The target was spermidine N(1)-acetyltransferase from the Sinorhizobium/Ensifer group.

Target sequence: MNASSTPPIELNGQDFLLRRAQESDVEARLALGRDPEIYRMFGGDAFVTRPYTQADSEAWLRANSEHPAAWIIDRDGLIGEVRLDNIDRHDRRASFAIGILDRKLLGQGIGTAATKLVLGHAFGELALHRVSLRVLAFNERAIASYRKCGFSIEGREREAALVDGEWHDDIMMGILAHEFSAPKDKPQGK

Starting minibinder sequence: RWIADASDEELRAYAERAGSLPFEDLRRTARRIRALRAAGVDPELIEEFQNNFNSIVYQGLLQGRYPRGDLERLMRRLARYRV

The predicted pose of the binder on its target:
């Protein structure tokens, strides 16, 4: 039995769904493997040469299915994930993470739309005051997407990430509840 | 299932798979959460700590980097409570 976590509610985008992880996601995630282009954008390098195994995919499923604020991005199947980490109910804050796991879908606005849905949930249902994130400075597409969502740059951690043998900066960004244009969710077809 | 309840052997395996999460930090965090839970600290707050710890460990596994700032922030929150 899961410890007393409440699963996150589904959030509807125009042509995608933010839904709970499900058993069939193990096979779908395994098929995506460790794409080096995707992995580099998140600064991952400790596992770059290690194959992505069935056990890795099962652990990933447990992480997502047991997480109180994590969603699968579904557009004709699994295409990515999005979550709110480090939720602090006293300071009313969380950190944000999103990953599009299919390189063919990068740059198509899905990340921006999913981010806005999760921010609506964060500032609405969760009543958070702020949401923050870290992003590699060379990930200009992600930074531009976050700016469209209302995030502002709050700082720079110089040479905080070693990626492919080179040091890179992390950009810190944040958004306050009053800075978010709270779009109204469209009714789900259910 | 809470990572705070994992054995030292399991925590060591998580540290090795994450690549950059030091075992001692994981063990210290898990023990502190369990101690506060045993001391009767607000159950909703304990659940929040347990969820955040789970997320930190899984973030390390997904990114392959030590999420030092996140763990340090959690540890500072945990340190606010004395029983």
């Amino acid at each position: 039995m899961n410890a007393s976590s409440t699963p996150p509610i589904e959030l509807n985008g125009q042509d995608f769904l933010l839904r709970r992880a499900q058993e069939s996601d193990v096979e779908a995630r395994l098929a995506l493997g460790r794409d080096p282009e995707i992995y580099r954008m998140f600064g991952g390098d400790a596992f770059v040469t290690r194959p992505y195994t069935q056990a890795d995919s099962e652990a990933w499923l447990r992480a997502n299915s047991e997480h109180p604020a994590a969603w699968i991005i579904d557009r004709d199947g699994l295409i990515g994930e999005v979550r709110l980490d480090n939720i602090d109910r006293h300071d009313r804050r969380a950190s944000f993470a999103i990953g599009i796991l299919d390189r063919k879908l990068l740059g198509q606005g899905i990340g921006t739309a999913a981010t806005k849905l999760v921010l609506g949930h964060a500032f609405g249902e969760l009543a958070l005051h702020r949401v923050s994130l870290r992003v590699l400075a060379f990930n200009e597409r992600a930074i531009a997407s976050y700016r469209k969502c209302g995030f502002s740059i709050e700082g720079r951690e110089r040479e905080a990430a070693l990626v492919d043998g080179e040091w890179h900066d992390d950009i810190m960004m944040g958004i306050l509840a009053h800075e978010f244009s709270a779009p109204k969710d469209k009714p789900q077809g259910k | 299932r809470w990572i705070a309840d994992a054995s030292d052997e399991e925590l060591r395996a998580y540290a090795e798979r994450a690549g950059s999460l030091p075992f001692e930090d994981l063990r210290r965090t898990a023990r502190r959460i369990r101690a506060l839970r045993a001391a009767g600290v607000d159950p909703e707050l304990i659940e929040e700590f347990q969820n955040n710890f789970n997320s930190i460990v899984y973030q390390g596994l997904l990114q392959g980097r030590y999420p030092r700032g996140d763990l340090e922030r959690l540890m500072r929150r945990l340190a606010r409570y004395r029983v």

All structures and effects on binding described here were computed, not measured.

## Variant 1: Position 44

Glu44, in helix 3 of the binder, had no consistent contact with the target and was changed to Trp. The variant scored far below the starting design, which remained the template for further changes. No reliable binding geometry emerged, so the cause was uncertain, but the bulky indole may have crowded the nearby target loop from Ile87 to His90.

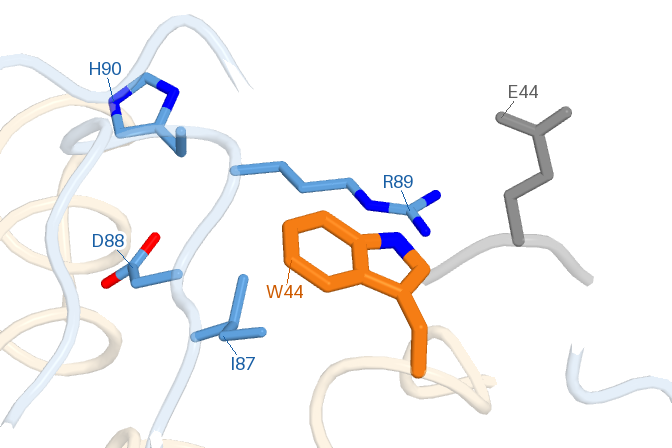
Binder Glu44 to Trp is overlaid on the template's pose, with the old side chain gray, the new one orange and target Ile87, Asp88, Arg89 and His90 blue. These views use one predicted model apiece and draw its polar contacts as dashes; the text follows the consensus of the predictions, so the two can differ.

## Variant 2: Position 52

The binder's Asn52, in helix 3, lay against target Asn86 and hydrogen bonded to the backbone of target Ile87. Changing it to Ala was predicted to weaken binding greatly, and the binder could no longer be placed with confidence. A methyl group cannot replace an amide's hydrogen bond, which had probably anchored the helix to this loop.

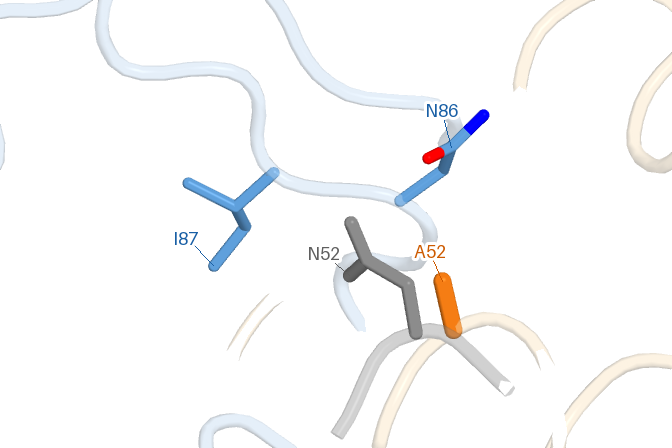
Binder Asn52 to Ala is shown beside target Asn86 and Ile87.

## Variant 3: Positions 1, 52 and 70

This variant combined Arg1 to Met, Asn52 to Ser and Asp70 to Gly in the binder. Arg1 had grazed target Glu66, Asn52 had held target Asn86 and Ile87, and Asp70 had hydrogen bonded to that same Asn86. Predicted affinity was much lower, with no dependable pose. Serine may have been too short to replace Asn52, and glycine may have loosened helix 4, but the effects could not be separated.

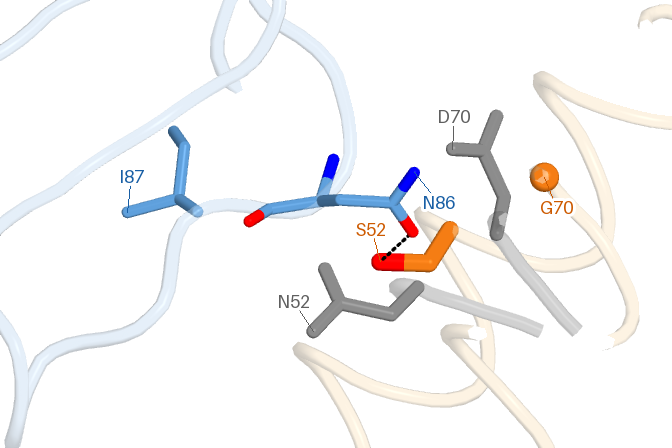
Binder Asn52 to Ser and Asp70 to Gly appear with target Asn86 and Ile87.

## Variant 4: Position 51

Asn51 of binder helix 3, which rested on target Pro68, was changed to Glu. The variant scored far below the template, and its position on the target was unresolved. A longer, negatively charged side chain may have fitted poorly against the proline and been repelled by the target's nearby Glu66.

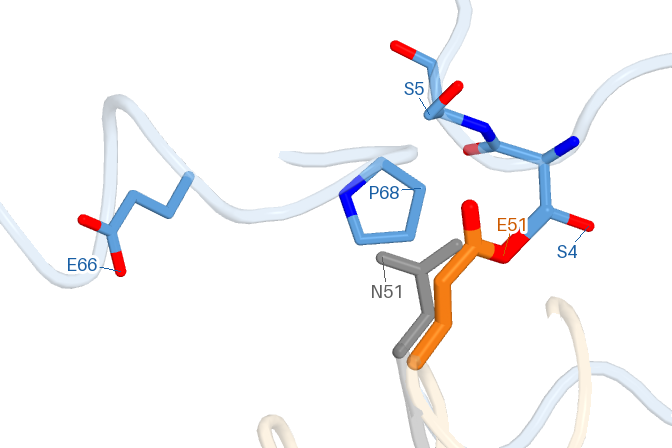
Binder Asn51 to Glu is shown with target Ser4, Ser5, Glu66 and Pro68.

## Variant 5: Position 75

Met75 to Val altered a residue of binder helix 4 that had no lasting contact with the target. Predicted affinity was essentially unchanged, and the template was kept. Valine also stayed clear of the target, which probably explained why this exchange of hydrophobic side chains mattered little.

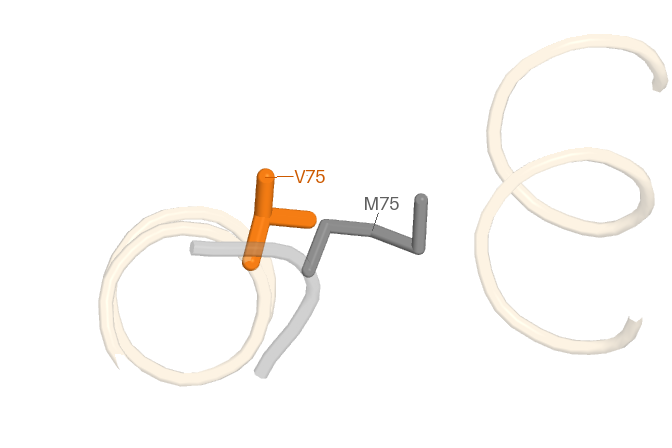
Binder Met75 to Val is shown with no target residue close enough to draw.

## Variant 6: Position 19

Gly19, a binder loop residue with no regular partner on the target, was changed to Leu. The variant scored about level with the template and was not carried forward. Leucine found no partner either, and a new contact between binder Arg65 and target Gly43 brought no evident benefit.

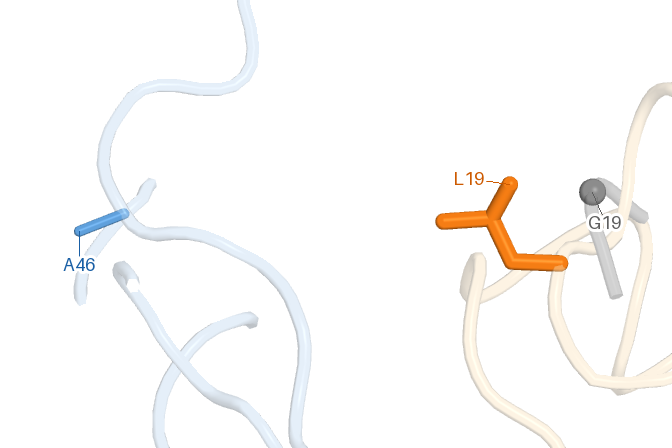
Binder Gly19 to Leu is shown with target Ala46.

## Variant 7: Positions 50, 59 and 73

The binder received Gln50 to Glu and Gln59 to Trp in helix 3, and Arg73 to Tyr in helix 4. Gln50 had made no consistent contact, Gln59 had only brushed target Arg83 and Asp85, and Arg73 had sat near the like charge of target Arg93. Together the changes were predicted to strengthen binding, and the variant became the template.

Trp59 packed against target Trp60, Ala63, Asn64, Glu81 and Arg83. Tyr73 lay on target Asn86, Asp88 and Arg93 and hydrogen bonded to that aspartate, while Glu50 remained unengaged. Elsewhere, binder Arg65 met target Gly43, while binder Asp70 and Arg76 approached the like charges of target Asp85 and Arg93, respectively. The indole plausibly covered surface that glutamine had left open, and tyrosine may have relieved a repulsion, but this variant could not apportion the credit.

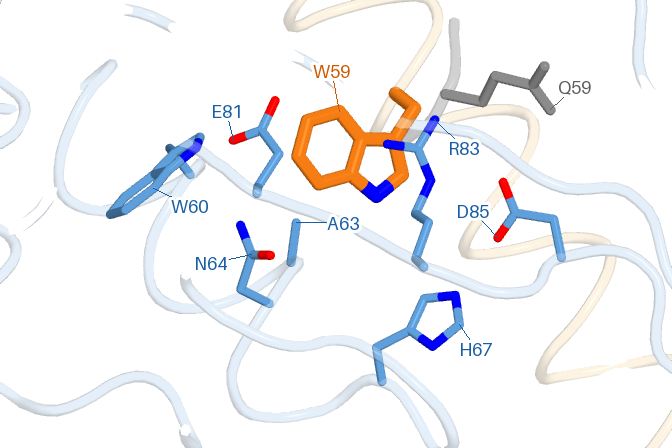
Binder Gln59 to Trp is shown among target Trp60, Ala63, Asn64, His67, Glu81, Arg83 and Asp85.

## Variant 8: Positions 47, 65 and 68

The next binder changes were Glu47 to Asp, Arg65 to Met and Arg68 to Ala. Glu47 had lacked a steady partner, the loop residue Arg65 had touched target Gly43, and Arg68 in helix 4 had hydrogen bonded to the backbone of target Ala160. Predicted affinity was lower than the template's.

Asp47 skimmed the target's N terminus, Met65 met target Phe42, and Ala68 held no contact. Binder Trp59, Gln63 and Tyr73 also lost interactions with target Trp60, Tyr39 and Asp88, respectively. The losses apparently outweighed the gains, though no single change could be blamed.

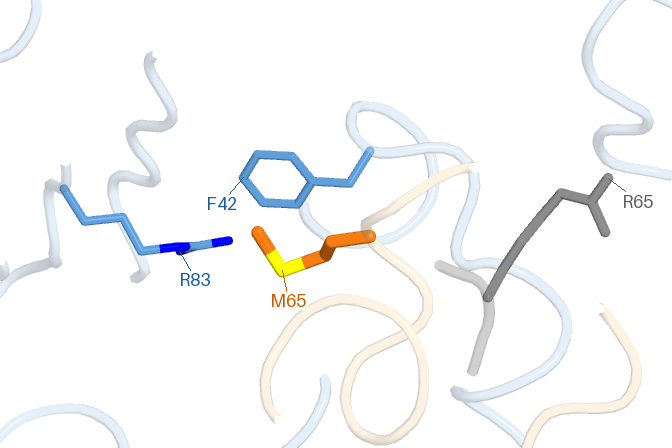
Binder Arg65 to Met is shown near target Phe42 and Arg83, with the template overlaid on the new pose.

## Variant 9: Position 77

Arg77, in binder helix 4, packed against target Asp88, formed a salt bridge with it and hydrogen bonded to the backbone of target Ile87. With Thr in its place, the variant scored below the template. Threonine scarcely reached Asp88, and binder Asp70 lost its packing on target Asn86, although binder Tyr73 gained a hydrogen bond to target Arg93. The site seemed to need arginine's length and charge.

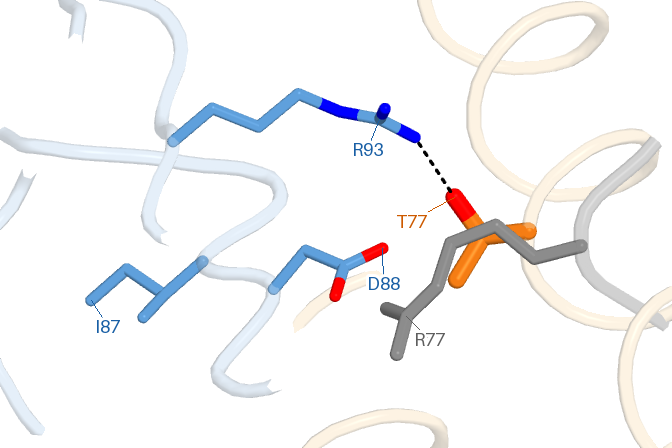
Binder Arg77 to Thr appears with target Ile87, Asp88 and Arg93.

## Variant 10: Position 60

Gly60 to Ala added a methyl group to binder helix 3, at a site without persistent target contact. Predicted affinity was higher, and this became the template. Ala60 did not engage the target either. Binder Tyr73 gained a hydrogen bond to target Arg93, while binder Asp70 left both its partner, target Asn86, and the like charge of target Asp85. These shifts did not clearly explain the gain. Alanine favors helices more than glycine does, so it may have steadied the segment carrying binder Trp59.

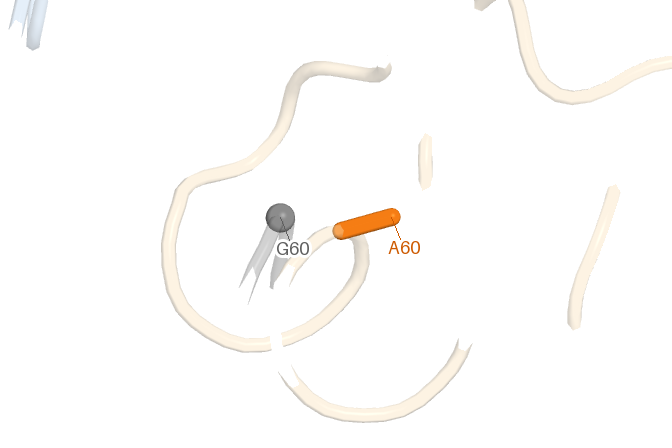
Binder Gly60 to Ala is shown with no target residue within drawing range.

## Variant 11: Position 58

Tyr58 of binder helix 3, which lay against target Arg62 and Ala63, was changed to Arg. The variant scored above the template and replaced it. Arg58 kept the Ala63 contact and formed a salt bridge with target Glu66. Binder Asp70 gained a backbone hydrogen bond with target Asn86, while binder Tyr73 lost its hydrogen bond to target Arg93 and binder Arg80 its salt bridge to target Asp88. Arginine probably suited position 58 because its aliphatic stem preserved some packing while its tip reached an opposite charge.

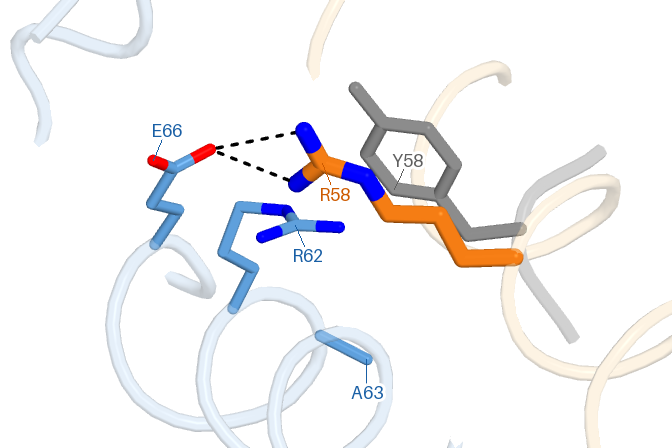
Binder Tyr58 to Arg is shown beside target Arg62, Ala63 and Glu66.

## Variant 12: Positions 1, 48 and 80

Arg1 to Ile, Glu48 to Val and Arg80 to His were made together in the binder. Arg1 had lightly touched target Ala3 and Glu66, and Arg80 had formed a salt bridge with target Asp91. Glu48 had lain along target Ile87, Asp88 and Arg89, hydrogen bonding to the backbone of the last despite the aspartate's like charge.

Binding was predicted to weaken sharply, and no trustworthy pose was found. Losing two polar links to the same target loop was a plausible cause, although neither was tested alone.

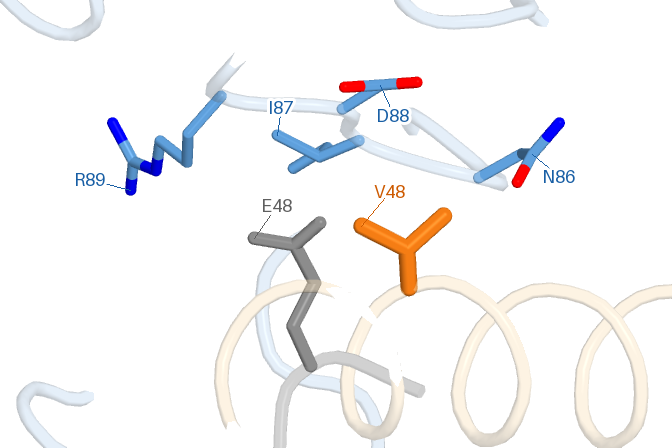
Binder Glu48 to Val is shown with target Asn86, Ile87, Asp88 and Arg89.

## Variant 13: Position 58

The binder's Arg58, which touched target Ala63 and paired with target Glu66, was changed to Leu. Predicted affinity was lower. Leucine packed against target Arg62 and Ala63, as tyrosine had, and binder Asp70 gained a hydrogen bond to target Asn86, but the salt bridge was gone. That both uncharged residues trailed arginine suggested that the charge pair was worth more here than extra packing.

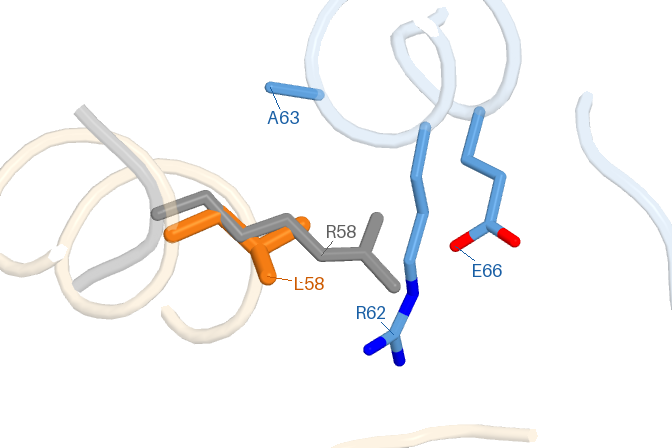
Binder Arg58 to Leu appears beside target Arg62, Ala63 and Glu66.

## Variant 14: Position 77

Arg77 to Pro replaced the binder side chain that engaged target Asp88 and the backbone of target Ile87. The variant scored far below the template and had no well-defined placement. Like threonine, proline lacked the reach and charge for those contacts. It also has no backbone NH and probably distorted helix 4, which would account for the larger penalty.

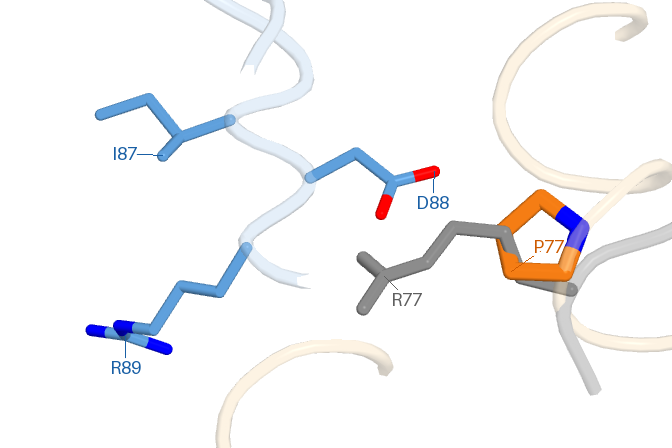
Binder Arg77 to Pro is shown with target Ile87, Asp88 and Arg89.

## Variant 15: Position 74

Leu74, in binder helix 4, made only glancing contact with target Asn86 and was changed to Asp. Predicted affinity was far lower. Asp74 kept that faint contact, while binder Asn52 gained a hydrogen bond to the backbone of target Asn86 and binder Trp59 gained packing on target Asn64. The contacts thus did not explain the drop. Leucine may have supported the binder's own core, where a buried charge would be costly.

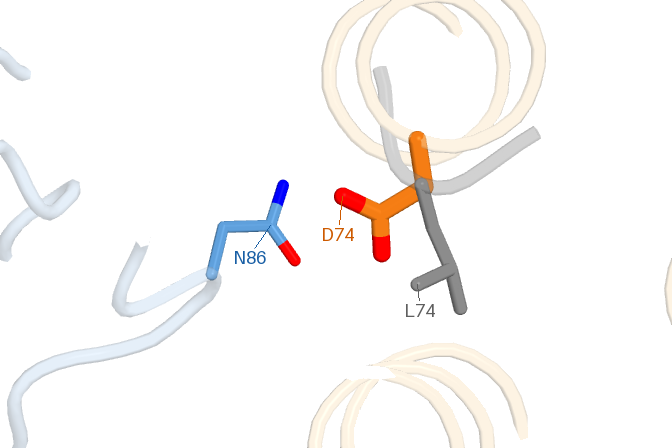
Binder Leu74 to Asp is shown near target Asn86.

## Variant 16: Position 59

Trp59 to Gln restored the binder's original residue, removing the ring that lay against target Trp60, Ala63, Glu81 and Arg83. This was predicted to weaken binding severely, so the template was retained. The complex could not be modelled reliably. By isolating one change from variant 7, the reversal showed that tryptophan mattered in this template, probably because its broad ring spanned a helix and a strand of the target.

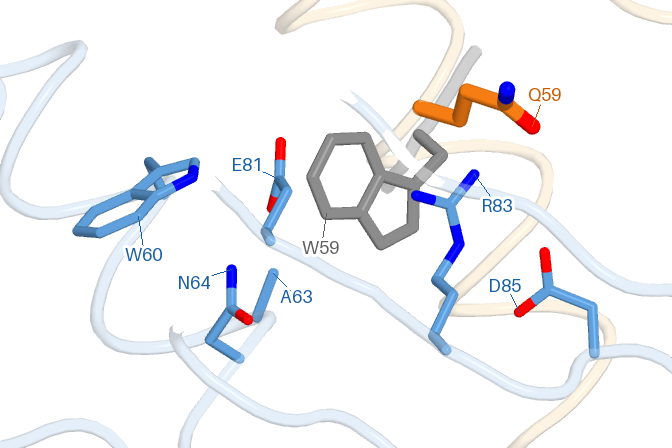
Binder Trp59 to Gln is shown among target Trp60, Ala63, Asn64, Glu81, Arg83 and Asp85.

## The resulting design

The best design was variant 11, which carried Gln50 to Glu, Tyr58 to Arg, Gln59 to Trp, Gly60 to Ala and Arg73 to Tyr. Its interface was modelled with confidence, and its predicted affinity was far higher than that of the starting design.

Final sequence: RWIADASDEELRAYAERAGSLPFEDLRRTARRIRALRAAGVDPELIEEFENNFNSIVRWALLQGRYPRGDLEYLMRRLARYRV

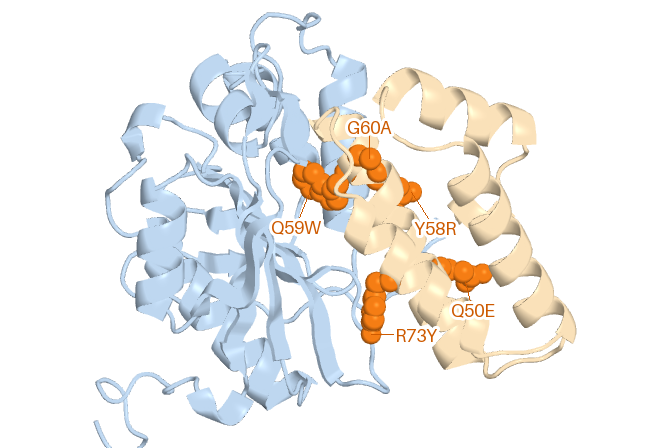
The whole final complex is shown with the target pale blue, the binder pale orange and the side chains that differ from the start as orange spheres.

The predictions favored a binder that held two neighboring parts of the target. At the first, formed by the helix bearing target Trp60 and the strand bearing target Arg83, they favored a large aromatic side chain at binder position 59 and a long, positive one at 58 to meet target Glu66. At the second, the target loop from Asn86 to Asp91, they favored polar side chains able to reach its backbone and acidic groups. The evidence was clearest for binder Asn52 and Arg77, whereas binder Glu48, Tyr73 and Arg80 were tested only alongside other changes.

Elsewhere in the binder, the predictions preferred a neutral amide at 51, helix-forming alanine at 60 and hydrophobic leucine at 74. They argued against a bulky ring at 44, acidic residues at 51 or 74, shorter side chains at 52, 59 or 77, and proline at 77 in helix 4.